# Binder design against the Salinicoccus IDEAL domain-containing protein: which side chains suit which part of the surface

Target, IDEAL domain-containing protein from Salinicoccus: MNMTKYRKDFIDYILFNYEFDDRVAVWILNFIKSHPTVSRNVVFRDEGTVDRKLRISDSGSASPTLLFEKGNTVTVDGEVIFHELNMNQEHTLFLHFNLSRHDARYQKMKSLETDMDSTLEQMGQEAVIRQIDEALDAKDHKRFIRLTEYLNQIK

Starting binder, a three-helix minibinder: DEEKFDKAQKLREEFLKKFKKLFKEMKKAIKKAKNPKERRKIRKKTFEKMLKLFKDFKKKRKKISGDDNSDEFLDALKQILKALKA

This is the structural model for those sequences.
Amino acid sequence: MNMTKYRKDFIDYILFNYEFDDRVAVWILNFIKSHPTVSRNVVFRDEGTVDRKLRISDSGSASPTLLFEKGNTVTVDGEVIFHELNMNQEHTLFLHFNLSRHDARYQKMKSLETDMDSTLEQMGQEAVIRQIDEALDAKDHKRFIRLTEYLNQIK
Amino acid sequence: DEEKFDKAQKLREEFLKKFKKLFKEMKKAIKKAKNPKERRKIRKKTFEKMLKLFKDFKKKRKKISGDDNSDEFLDALKQILKALKA
């Protein structure tokens, strides 16, 4: 399963509208965009403390082009980063663009992805709550306990 | 190209706004429900509306983006809606 066209078009927009000092950043973005497994595990969210984050900075930002953080490891080495992405394809990758100017499309992209994720989480909790209501109606005490414990774990 | 991206972004925003509105309205109605049978009716009605909204969004997305059915948000949402129906 490839990355959605919406997300691919966004990466193409970044590549077209911003310049990067290190050509390896362009290679990594094209790898992320085109790889069937890596592409579906990307999250365009950088808020809060997250693990396994790749920051990509454009030329105008005065920051290192690449910065990768995973656990206690921090690296700017493009070849090391590429190898990590290739070896850990199934893991969530938080992708952060550090851009030299305000970009309304990027801000909207991040906001929508966060809002979609939050909506899915709330809908999932509601599905469990509905099943708890069913267990109560059926007087199924074992199912009620199991579902209540599960809800507490995912809250 | 940029016009298509902006249309896709706007479509996602509109879908999510409508979806969240249905979800909020359902939660408010459930608080006012007198018994579990009423709550079940409210959930069922709401999820049927959400399923219609999902199908309409998928159709409009296909017109803008072509045959891209690999959307992890939509896949996860579809699984949740199926679970709520069962």

Every structure and binding effect below is a computational prediction; nothing here was measured in an experiment.

## The ends of the first two helices

The first candidate was K27R + S65Y. Lys27, on the binder's helix 1, had no steady contact with the target, while Ser65, near the end of helix 2, packed against the target's Lys5. Predicted affinity rose, and both mutations went into the baseline. Arg27 now hydrogen-bonded to the target's Gln122. Tyr65 packed on Lys5 and Tyr6 and hydrogen-bonded to Asp9, probably because it is larger than serine and still polar. A few contacts from binder residues 70 to 72 were lost. The two mutations came together, so the gain can't be divided between them.

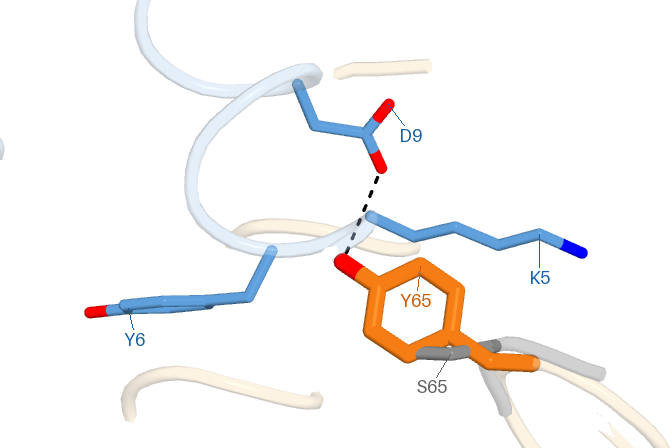
S65Y, with the old side chain in gray, the new one in orange, and the target's Lys5, Tyr6 and Asp9 in blue. In every panel, a dashed line is a polar contact in that particular model; the text goes by what most predictions agree on, which may be fewer bonds.

Next came F23I, also on helix 1. Phe23 had packed on the target's Gln122, Met123 and Glu126. The swap was expected to help, and it was carried forward. Ile23 touched only Met123, but the binder's Arg27 now packed on Glu126 and formed a salt bridge with it. The smaller side chain may have left room for that arginine, so losing contacts at one position need not weaken the whole.

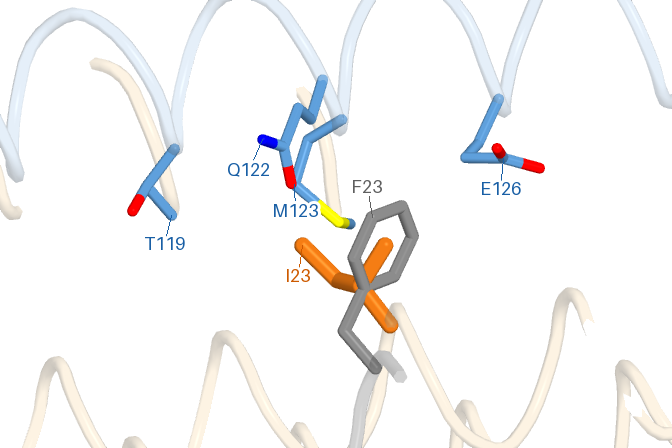
F23I beside the target's Thr119, Gln122, Met123 and Glu126.

## Helix 3 and the start of helix 1

A76E changed a small helix 3 residue that packed on the target's Leu120. The modelled interaction was essentially unchanged, so the baseline stayed put. Glu76 still packed on Leu120 and found no charged partner, which may be why the added charge brought nothing.

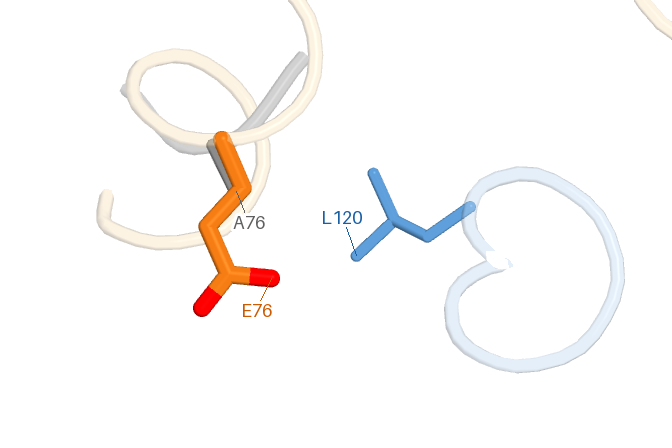
A76E beside the target's Leu120.

The E2M + E72P candidate changed the first turn of helix 1 and the start of helix 3. Glu2 packed on the target's Tyr13 and Arg105, hydrogen-bonded to Asn17 and formed a salt bridge with Arg105; Glu72 made only slight contact with Met1, Thr4 and Arg40. The modelled interface deteriorated, and the pair was dropped. Met2 kept the packing but lost both polar contacts, and Pro72 grazed only Thr4. Methionine has no charge to pair with Arg105, a likely part of the loss, though E72P may have contributed.

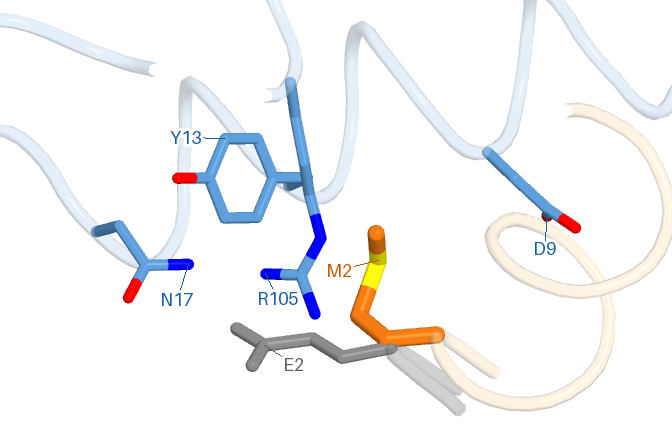
E2M beside the target's Asp9, Tyr13, Asn17 and Arg105.

L16R + L77F touched two leucines. Leu16, mid-helix 1, packed on the target's Asp115 and Met116; Leu77, on helix 3, packed on Leu120. Predicted affinity fell sharply, and the baseline was kept. The model gave no reliable placement for this candidate, so there are no new contacts to read. A charged side chain in place of a greasy one at position 16 is a plausible culprit, but L77F can't be cleared.

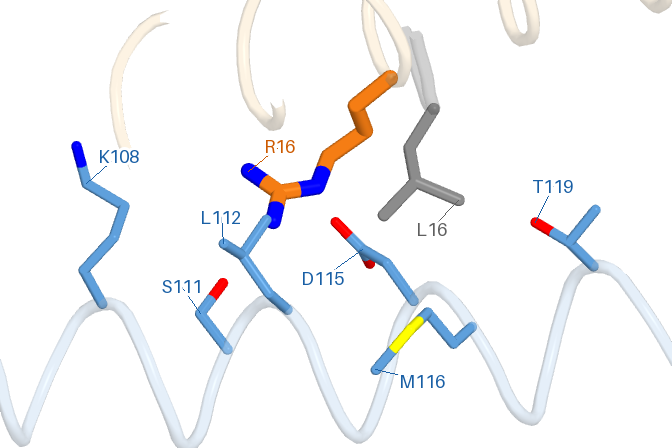
L16R laid onto the earlier design's pose, with the target's Lys108, Ser111, Leu112, Asp115, Met116 and Thr119.

## The long face of helix 1

Q9K + I23M was tried next. Gln9 hydrogen-bonded to the target's Tyr6 and to the backbone of Arg105, and packed on Tyr6, Lys108 and Leu112; Ile23 packed on Met123. The pair was expected to hurt badly and was not kept. Again the binding arrangement was too uncertain to give contacts. Lys9 would sit near Arg105 and Lys108, so repulsion between like charges is a reasonable guess, with I23M's share unknown.

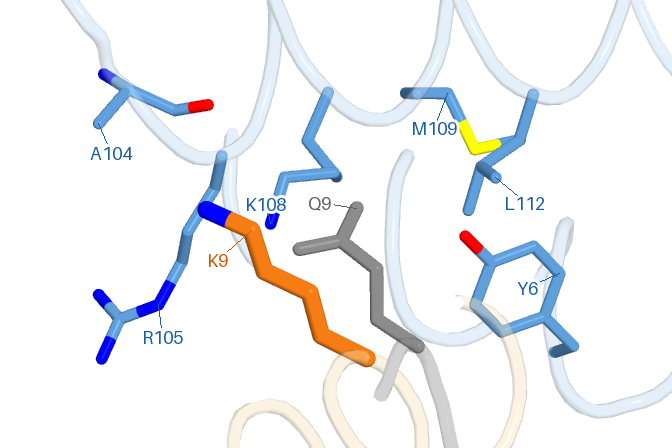
Q9K laid onto the earlier design's pose, with the target's Tyr6, Ala104, Arg105, Lys108, Met109 and Leu112.

E2R + M26S returned to position 2, where Glu2 still had its salt bridge with Arg105, and also changed Met26, which packed on the target's Glu126. The modelled interaction became much weaker, leaving the baseline as it was. Arg2 kept the hydrogen bond to Asn17 but now placed a positive charge close to Arg105, while Ser26 had no steady contact. Like charges at position 2 and a lost contact at position 26 could both matter.

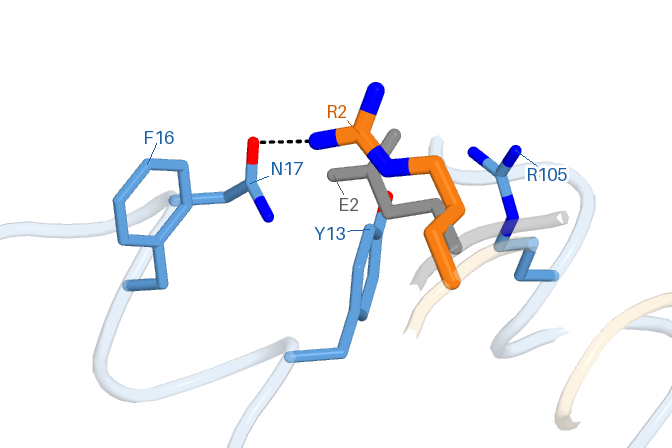
E2R beside the target's Tyr13, Phe16, Asn17 and Arg105.

In R27E + R43W, both original residues were arginines paired with acids: Arg27 with the target's Glu126, and Arg43, on helix 2, with Asp133. Arg43 also packed on Arg130. Predicted affinity dropped steeply, and neither mutation was retained. Glu27 hydrogen-bonded to Gln122 but sat close to Glu126, a like charge; Trp43 still packed on Arg130 without the salt bridge. Both changes removed a charge pair, so the blame can't be assigned to one.

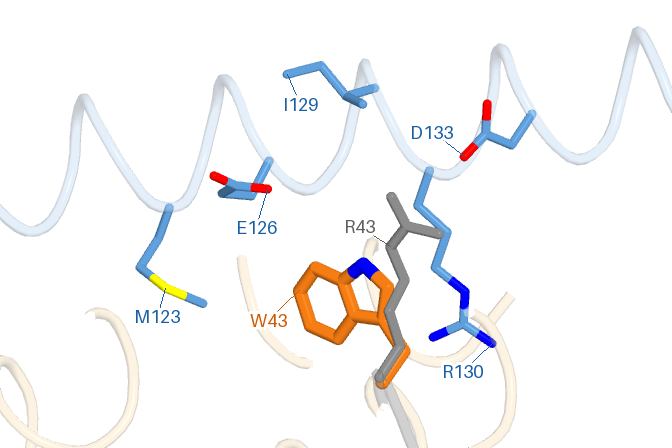
R43W beside the target's Met123, Glu126, Ile129, Arg130 and Asp133.

L16F put a larger greasy residue where Leu16 packed on Asp115 and Met116. The modelled interface got worse, so leucine stayed. Phe16 actually touched more of the target: Leu112, Asp115, Met116 and Thr119. Meanwhile the binder's Arg12, Glu13 and Ile23 each lost a packing contact, perhaps because the bulkier ring disturbed the fit around it.

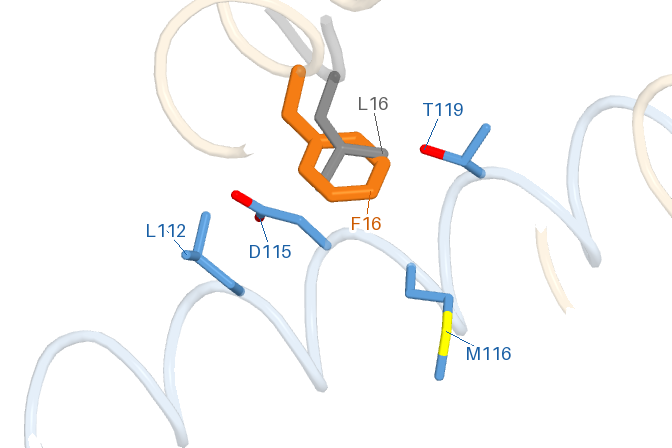
L16F beside the target's Leu112, Asp115, Met116 and Thr119.

The next candidate was E13R + R27A. Glu13 packed on the target's Lys108 and Leu112 and formed a salt bridge with Lys108; Arg27 packed on and paired with Glu126. This was predicted to be strongly damaging, and the baseline stood. No dependable pose emerged. Arg13 would face Lys108 with a like charge, and Ala27 could not pair with Glu126, so either change, or both, could explain the fall.

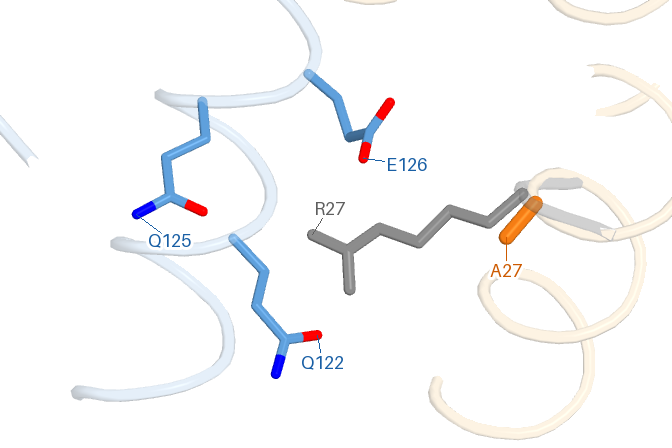
R27A laid onto the earlier design's pose, with the target's Gln122, Gln125 and Glu126.

## The interface edge and the middle of helix 1

R61E + A83K changed two peripheral residues. Arg61, on helix 2, brushed the target's Thr4, Lys5 and Tyr6; Ala83, on helix 3, brushed Arg130. Predicted affinity held steady, and the baseline was not replaced. Glu61 lost its slight contact and Lys83 kept its own. Small gains elsewhere, including a hydrogen bond from the binder's Tyr65 to the backbone of Tyr6, made no visible difference. Positions with so little contact probably had little to lose.

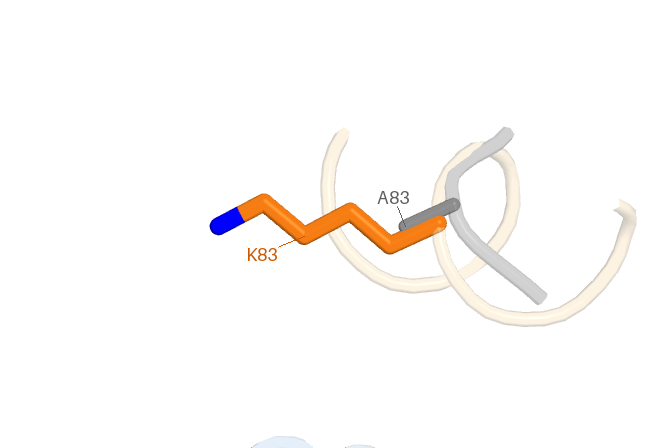
A83K, with no target residue close enough to be drawn.

E13D kept the negative charge of Glu13, which packed on Lys108 and Leu112 and paired with Lys108, but shortened the side chain. The modelled interaction weakened dramatically, and glutamate remained. No trustworthy contacts were available for Asp13. The shorter acid may not have reached Lys108 as well, which would make length matter here as well as charge.

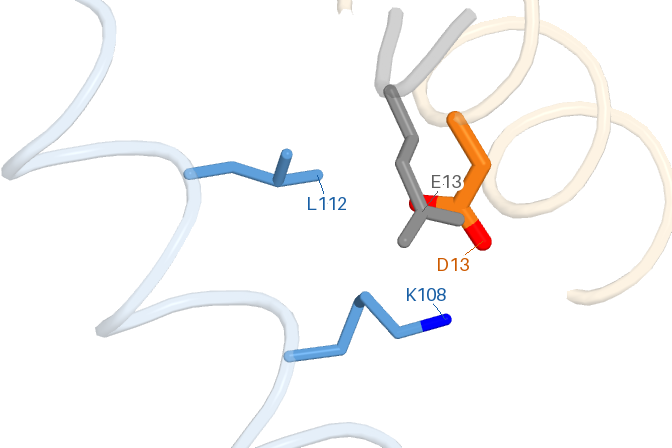
E13D laid onto the earlier design's pose, with the target's Lys108 and Leu112.

R12Y replaced an arginine that packed on the target's Tyr6 and Met116. The modelled interface neither improved nor declined, so Arg12 stayed. Tyr12 packed on Leu112 and Met116, giving up Tyr6. One packing contact seems to have been traded for another.

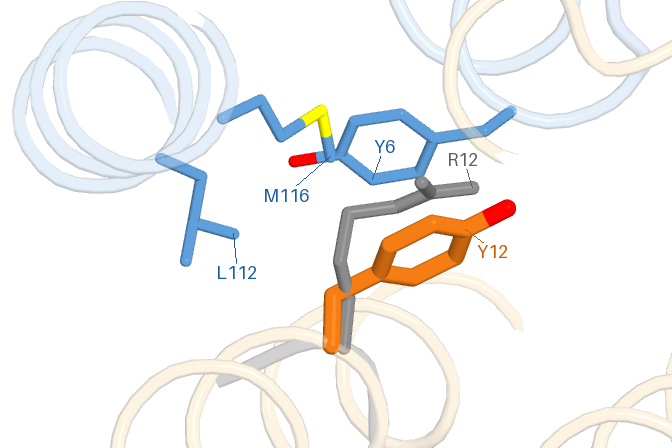
R12Y beside the target's Tyr6, Leu112 and Met116.

L16E tested an acid, on its own, where Leu16 packed on Asp115 and Met116. Predicted affinity collapsed, and the mutation was rejected. The model offered no firm pose to inspect. A charged residue in a spot filled by greasy packing, and near the acidic Asp115, is the likely problem.

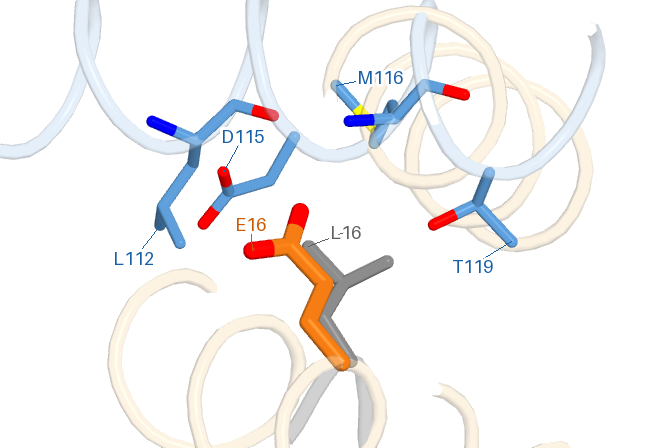
L16E laid onto the earlier design's pose, with the target's Leu112, Asp115, Met116 and Thr119.

## The helix 2 start, the Tyr6 patch and the loop

P36H changed a residue at the start of helix 2 that packed on the target's Asp137. It was expected to be neutral, and the baseline did not move. His36 hydrogen-bonded to Asp133, but the binder's Arg39 lost its salt bridge with Asp137. The new polar contact may simply have been offset by that loss.

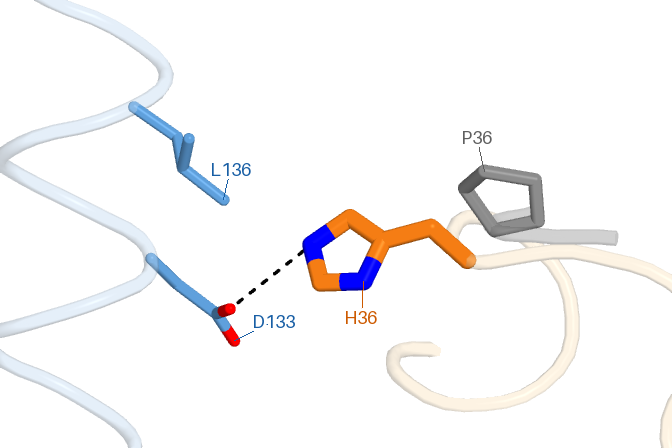
P36H, with the old binder laid onto the new pose, beside the target's Asp133 and Leu136.

F5L + Q9M reworked the first part of helix 1. Phe5 packed on the target's Tyr6, Asp9, Phe10 and Arg105; Gln9 had its hydrogen bonds to Tyr6 and the Arg105 backbone, plus packing on Tyr6, Lys108 and Leu112. The modelled interaction got stronger, and both mutations joined the baseline. Leu5 exchanged Arg105 for Tyr13, while Met9 lost the hydrogen bonds but packed on Arg105, Lys108, Met109 and Leu112. Greasy packing may suit this patch better than the old polar contacts, although the pair was never split.

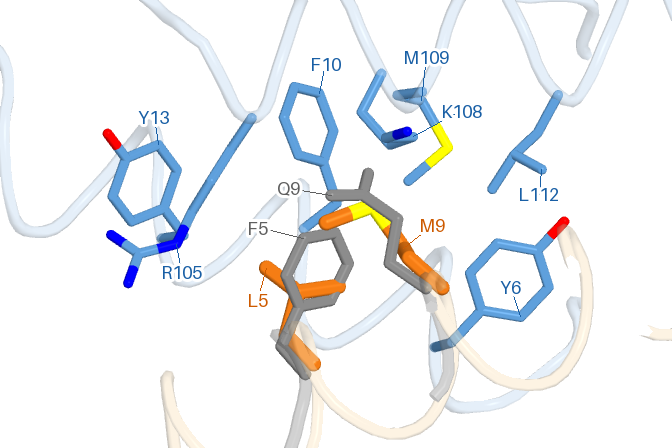
F5L and Q9M beside the target's Tyr6, Phe10, Tyr13, Arg105, Lys108, Met109 and Leu112.

N69Y changed a loop residue with no steady target contact. Predicted affinity stayed level, and Asn69 was kept. Tyr69 did pack on Lys5, but one added contact at the edge was apparently too little to count.

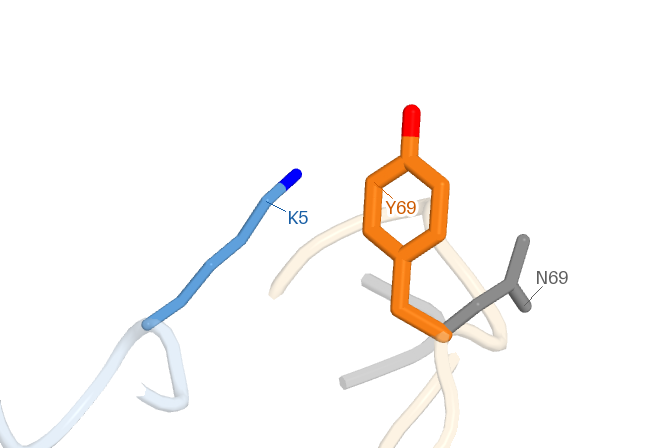
N69Y beside the target's Lys5.

The overall best was therefore the starting design with F5L, Q9M, F23I, K27R and S65Y, and its predicted affinity was far above the start.

Final binder: DEEKLDKAMKLREEFLKKFKKLIKEMRKAIKKAKNPKERRKIRKKTFEKMLKLFKDFKKKRKKIYGDDNSDEFLDALKQILKALKA

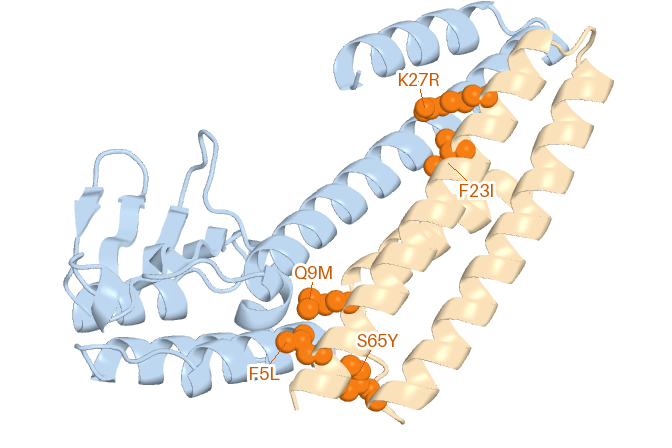
The whole final complex, with the target in pale blue, the binder in pale orange, and the side chains that differ from the start as orange spheres.

## What this target wants from a binder

The predictions favor a helix 1 that alternates greasy packing with well-placed charges. Position 16 wants leucine: phenylalanine and glutamate each did worse alone, and arginine did worse alongside L77F. Position 13 wants glutamate opposite Lys108, since even aspartate was heavily penalized. Position 23 favors isoleucine over phenylalanine; methionine there remains unresolved.

Other preferences are less certain because mutations came together. Glutamate at position 2 suits Arg105, and arginine at position 27 suits Glu126; every candidate that replaced either one did worse, always with a partner mutation. Leucine at 5 with methionine at 9 is favored as a pair, as is tyrosine at 65 with arginine at 27. Arg43 opposite Asp133 looks worth keeping, but its replacement was never tested alone.

Positions 12, 36, 69 and 76 tolerated the single changes tried, and 61 and 83 tolerated theirs together, so they offer freedom more than predicted gains. The main things to avoid are a charge at position 16, like charges facing Arg105, Lys108 or Glu126, and judging a mutation by its contact count alone: F23I touched less and was favored, while L16F touched more and was not.